Biochemist: The target is a DUF1569 domain-containing protein, with this sequence: MADDRRRNLFDPDAVAEVQRRLQTLRPDSPRQWGTMTPSQMVVHCARAVEQALGERRPPRAMIGRVLGWAIKPLALGNDAPMRRNSPTMPELVVNEEPDLAAERARLSALIDRFVAAGPAGCTTHPHGFFGRLTPREWAVLMYKHLDHHLRQFGV

The starting minibinder is: MTAAEKEYGMTYKEFLKYILSQITDPERRAFEIRASLEMLDLAVDRAESEEERESMKEGLEYIEKKAEELQ

Modelled complex:
């Protein structure tokens, strides 16, 4: 069995890293790619954590039903950064301009809730692209997604 | 036999034509086009057979054209 050292949100060091990086985000943090503002990115990340907790349930992308098997190991099988500008599920798109300070605090608390809920708190609803994920896979995905968007703003 | 043929009785191109024909919301259709482009682009290198790879490339060519039409 392969040694599973992938960074993930059930690892306290990974959580501390993400929380610290989130606290350094500023309204004027330089965007490295894409079109979101820092506050929109934070809400987008919160919606992704809500998905992992089963509080948001986007429908499957239809192509994922036939190709999820091929892309899941590529996306989740290592610590490599996620691809830039990947399409976002419409249900996770942020169209408003939210207050950064309030939404940062909300996301930080959501991350803590995900951690406190542990494996038992992960949704059983299939991910829109990858299908059913184990709790460890959810924890890996949540770290990679947060890391991706933090990098998007240089933090 | 490709995964799309086993699951749906369609080639990847046929499957893509079918799902895009069923989506009336322009925003959702654009998402499915972009998602299909990305997933096929990644999946071609993971194909388990030449049959799968050729079918994926055919689907990829079709969806690349559809994605260009979004611009």

Structural biologist: All the structures and binding outcomes here come from computation, not from measurement.

Biochemist: What does the triple mutation E27Y/A35I/L40Y do to the starting binder?

Structural biologist: It is predicted to weaken binding. All three sites are in binder helix 3, where A35 lies against target F129, L40 meets target L67, and E27 has no stable partner. The mutant cannot be placed reliably on the target, so no single mutation can be blamed. The starting design stays.

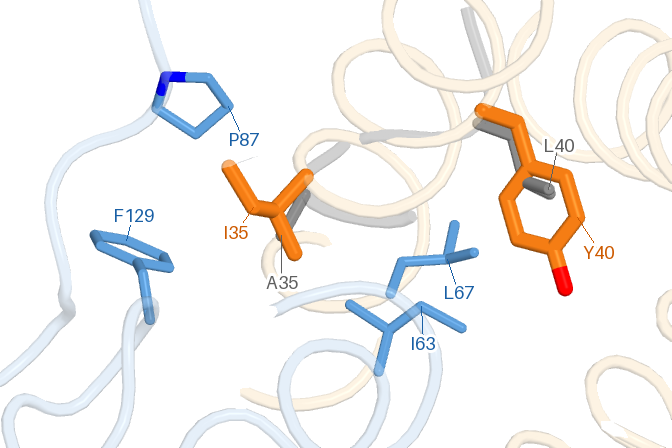
Binder A35I and L40Y near target I63, L67, P87 and F129, with old side chains gray, new ones orange and target residues blue. Throughout, dashed lines are the polar contacts of just the one model drawn; the discussion ignores those that don't recur across predictions.

Biochemist: What about I19E, in binder helix 2?

Structural biologist: Predicted binding strengthens greatly, making this the best design so far. The isoleucine touches target M62; glutamate keeps that contact and adds a salt bridge to target R65. Its carbon stem probably serves the methionine while its charged tip pairs with the arginine. Nearby contacts also shift: binder L20 reaches target M62 and binder L40 reaches target I63, while binder R28 loses a hydrogen bond to the backbone of target R60.

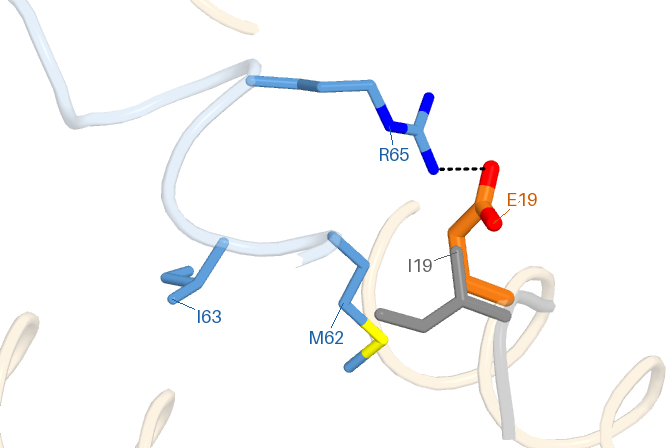
Binder I19E beside target M62, I63 and R65.

Biochemist: And if that glutamate becomes tryptophan, E19W?

Structural biologist: That is expected to weaken binding sharply. Tryptophan still meets target M62, but the salt bridge to R65 disappears, and binder L40 leaves target I63. A larger nonpolar surface apparently cannot replace the charge pair, so E19 stays.

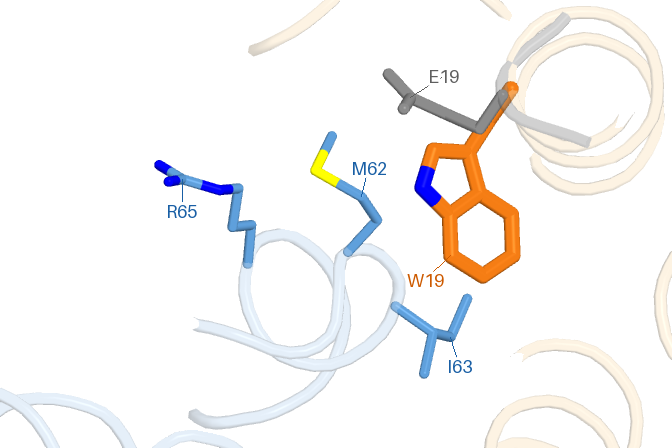
Binder E19W with target M62, I63 and R65.

Biochemist: How does S36V, in helix 3, compare with the best design so far?

Structural biologist: Modelled binding is much weaker. Valine touches target I63 just as serine does, but contacts elsewhere rearrange: binder Y8 loses target V66, binder L16 gains it, and binder T2 replaces A3 against target W69. The branched side chain may be too bulky here, nudging the binder out of position.

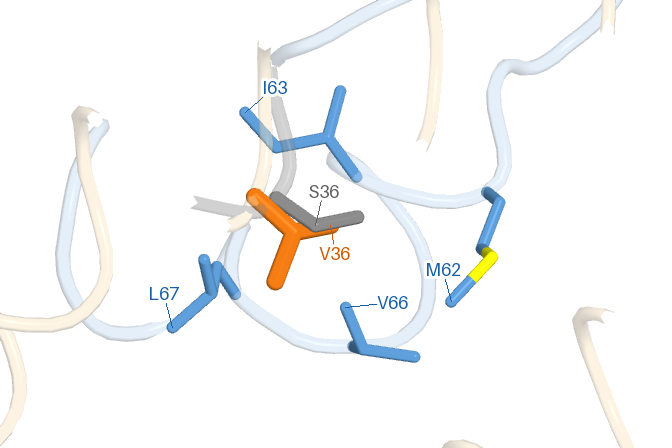
Binder S36V among target M62, I63, V66 and L67.

Biochemist: What happens next door, with A35F alone?

Structural biologist: It weakens predicted binding. Alanine contacts target F129, and phenylalanine extends to target A61, I63 and P87 as well. However, binder F31 loses its own contact with F129. The new ring may be competing with F31 for space, which would explain why touching more of the target does not help.

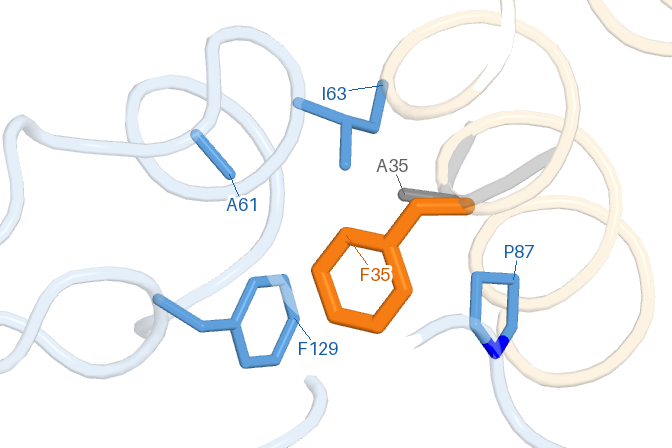
Binder A35F with target A61, I63, P87 and F129.

Biochemist: And E38V, a turn further along helix 3?

Structural biologist: Predicted binding is essentially unchanged. In the best design so far, E38 forms a salt bridge with target R83 and a hydrogen bond with target S86. Valine trades these for nonpolar contact with R83 and P87, while binder E52 picks up target W69. The gains may offset the losses, and the mutation is not kept.

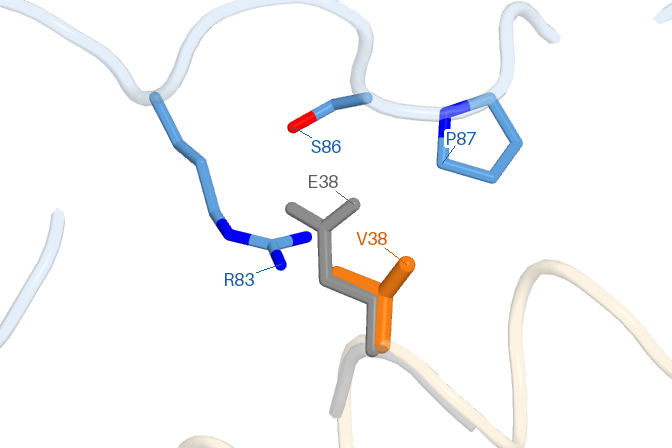
Binder E38V near target R83, S86 and P87.

Biochemist: What does A43V do, near the end of that helix?

Structural biologist: This mutation is predicted to strengthen binding, and it is carried forward with I19E. Alanine reaches only target L67, whereas valine also meets A70 and I71. These form a hydrophobic patch on a target helix, which the extra methyl groups plausibly cover better. Binder L42 also moves from target R83 to L74, and binder M56 gains target W69.

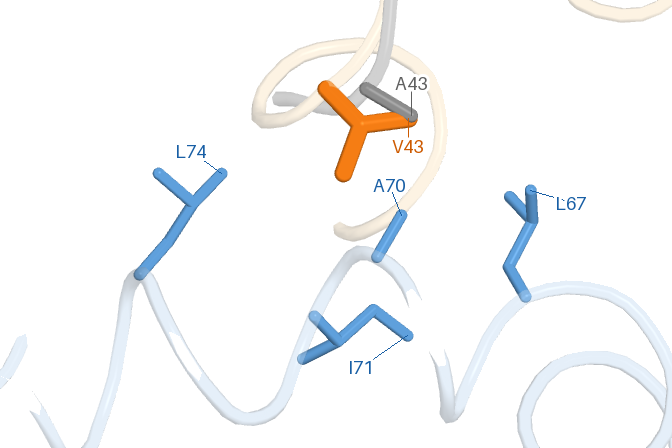
Binder A43V alongside target L67, A70, I71 and L74.

Biochemist: With V43 in place, what about its neighbour, L42A?

Structural biologist: Computed binding stays about level. Leucine rests against target L74, while alanine only grazes L74 and R83. The leucine contact seems to contribute little, but removing it brings no clear gain, so the best design so far is unchanged.

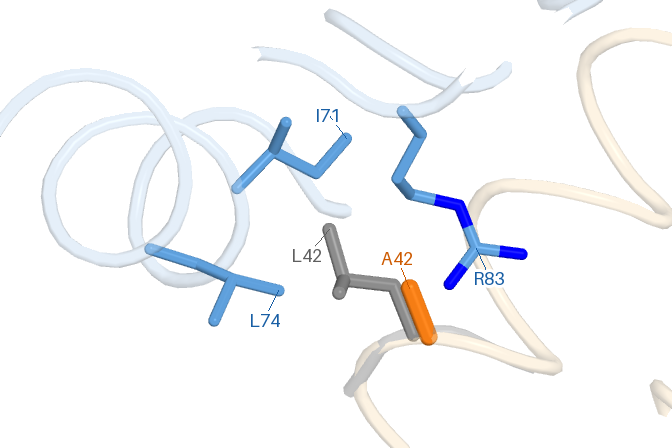
Binder L42A with target I71, L74 and R83.

Biochemist: How does A4I fare, over in helix 1?

Structural biologist: Binding is predicted to weaken. Isoleucine turns a marginal contact with target V66 into a full one, but binder A3, Y8 and Y12 lose their packing against target W69, R65 and V66, respectively. The added bulk probably unsettles neighbours that already fit.

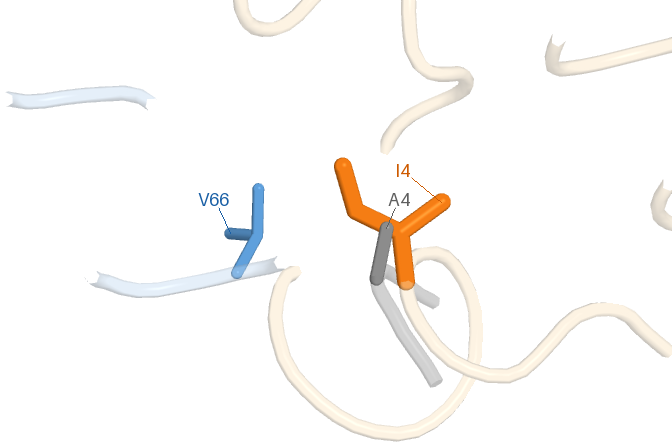
Binder A4I next to target V66.

Biochemist: What about F15A/D41S/L42F, spanning helices 2 and 3?

Structural biologist: The mutant is expected to bind far more weakly. Binder F15 spans target M62 and V66, and alanine retains only V66. S41 loses the aspartate's faint contact with target R83, while F42 reaches both L74 and R83. Binder F31 also lets go of target A61, and binder R34 of target P87. Losing the ring at 15 is a plausible cause, but this mutant does not isolate it.

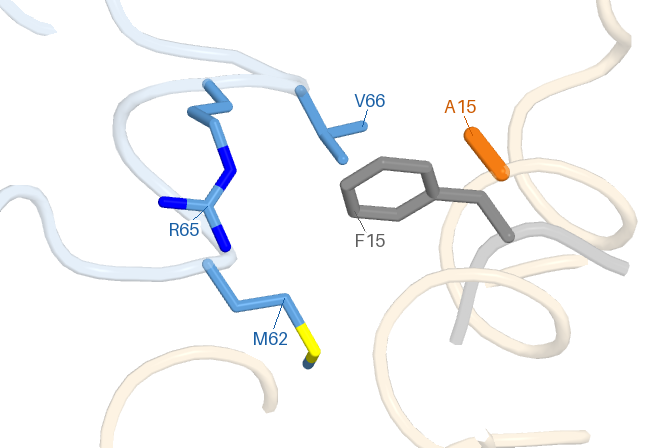
Binder F15A facing target M62, R65 and V66.

Biochemist: And R28L, early in helix 3?

Structural biologist: It weakens binding in the prediction. Arginine lies against target P90 and forms a salt bridge with target E91. Leucine cannot pair with the glutamate and hardly reaches the proline, so both length and positive charge seem useful here.

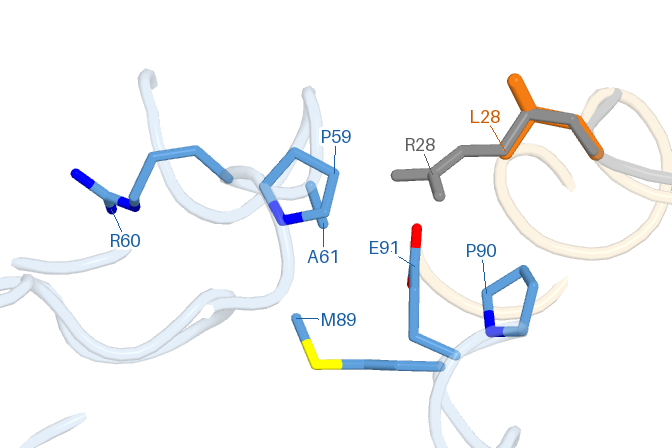
Binder R28L near target residues including R60, M89, P90 and E91.

Biochemist: What comes of F31A/A35I/E38F, along one face of that helix?

Structural biologist: Predicted binding weakens substantially. Binder F31 nestles among target A61, P87, T88, M89, P90 and F129, and alanine holds on to P90 alone. I35 adds target A61, while F38 stays against target R83, S86 and P87 without the glutamate's salt bridge or hydrogen bond. Emptying the site around F31 looks costly, though its share cannot be separated from the other changes.

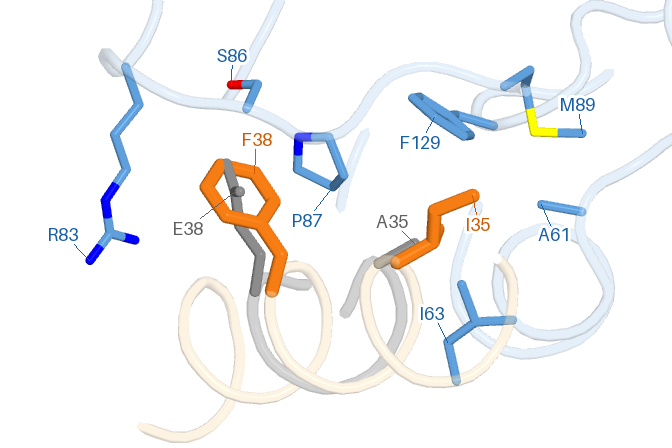
Binder E38F and A35I with target residues including A61, R83, S86, P87 and F129.

Biochemist: Back in helix 2, what does E19F do?

Structural biologist: It is predicted to weaken binding greatly. As with tryptophan, contact with target M62 survives, the salt bridge to R65 goes, and binder L40 loses target I63. Isoleucine, tryptophan and phenylalanine all fall well short of glutamate, which points to the negative charge as the useful feature.

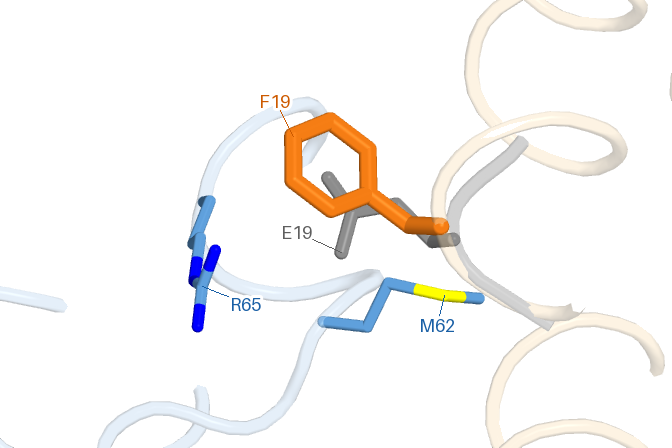
Binder E19F beside target M62 and R65.

Biochemist: And F15I, one turn earlier?

Structural biologist: Computed binding is far weaker. Isoleucine keeps target V66 but loses M62, as alanine does in the triple mutant. Binder L40 and M56 also lose target I63 and W69, respectively. This single mutation suggests that hydrophobicity alone is insufficient at 15, and that the ring's reach matters.

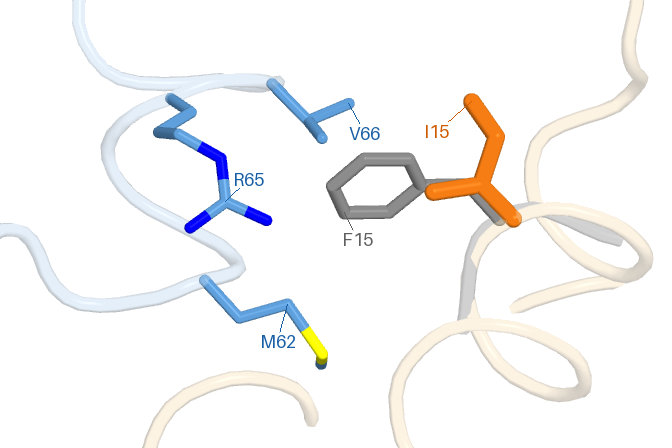
Binder F15I with target M62, R65 and V66.

Biochemist: How does L16F/M39L/L42A turn out?

Structural biologist: It strengthens predicted binding, and all three mutations join the best design so far. In helix 2, L16 only skims target M62 and I63, whereas phenylalanine settles against both and against V66. In helix 3, L39 keeps the methionine's contacts with target I63, I71 and F129 and adds P87, while A42 largely releases target L74. Binder Y8 gains a hydrogen bond to the backbone of target R65, although binder F31 and R34 lose target P87 and binder E38 loses its hydrogen bond to target S86. Since L42A alone is neutral, the gain probably comes from fuller hydrophobic packing at 16, 39 or both.

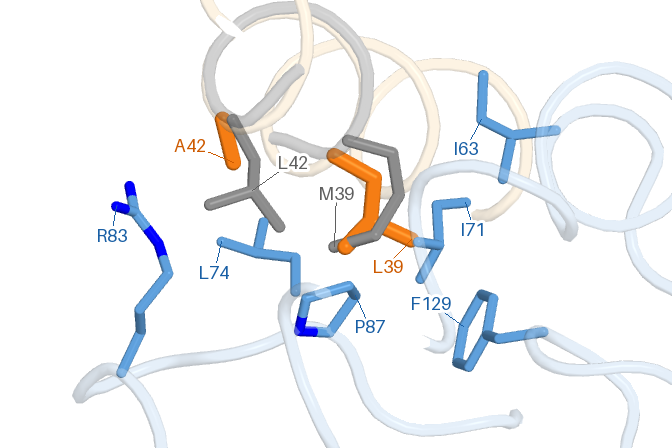
Binder M39L and L42A amid target I63, I71, L74, R83, P87 and F129.

Biochemist: From there, what about F16Y/L40V/I63L, where I63 is the binder's own, in helix 4?

Structural biologist: There is no appreciable change in predicted binding, so these are not kept. Y16 holds target M62 and I63 but loses V66. V40 keeps target L67 and adds target I63, and binder V43 gains target L74. Binder residue 63 just brushes target M62 either way. Small effects may cancel, or each mutation may matter little.

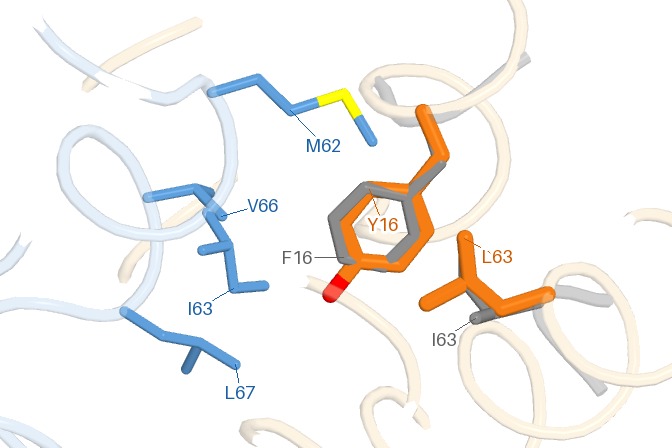
Binder F16Y and I63L near target M62, I63, V66 and L67.

Biochemist: Which design is best overall?

Structural biologist: The one carrying L16F/I19E/M39L/L42A/A43V. It is predicted to bind far more strongly than the starting design, and its interface is modelled with confidence. Its sequence is: MTAAEKEYGMTYKEFFKYELSQITDPERRAFEIRASLELLDAVVDRAESEEERESMKEGLEYIEKKAEELQ

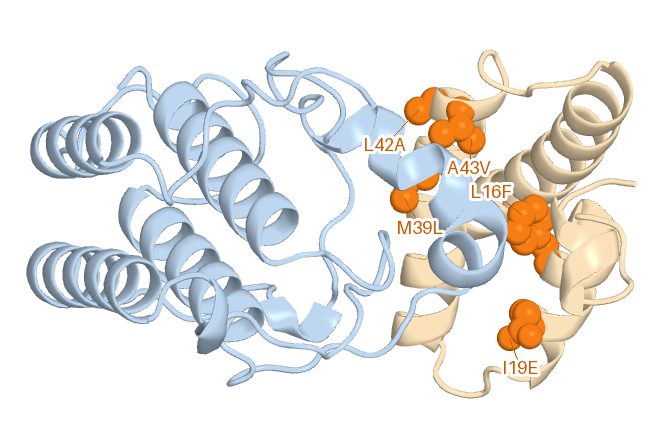
The whole final complex, with the target pale blue, the binder pale orange and side chains that differ from the start as orange spheres.

Biochemist: So what does this target want from a binder?

Structural biologist: The predictions favor hydrophobic coverage flanked by matched charges. In binder helix 2, that means phenylalanine at 15 across target M62 and V66, and glutamate at 19 to pair with target R65. In helix 3, they favor arginine at 28 for target E91 and valine at 43 for the patch around target A70 and I71. Binder F16 and L39 are favored as part of a group. The ring of binder F31, among target A61, M89, P90 and F129, also looks worth keeping, though that rests on a combined mutant.

Binder positions 38 and 42 are more forgiving, accepting valine and alanine, respectively. The predictions argue against replacing the charges at 19 and 28 with hydrophobic side chains, or removing the ring at 15. They also favor keeping 4, 35 and 36 small, because added bulk there appears to disturb contacts that other binder residues already make.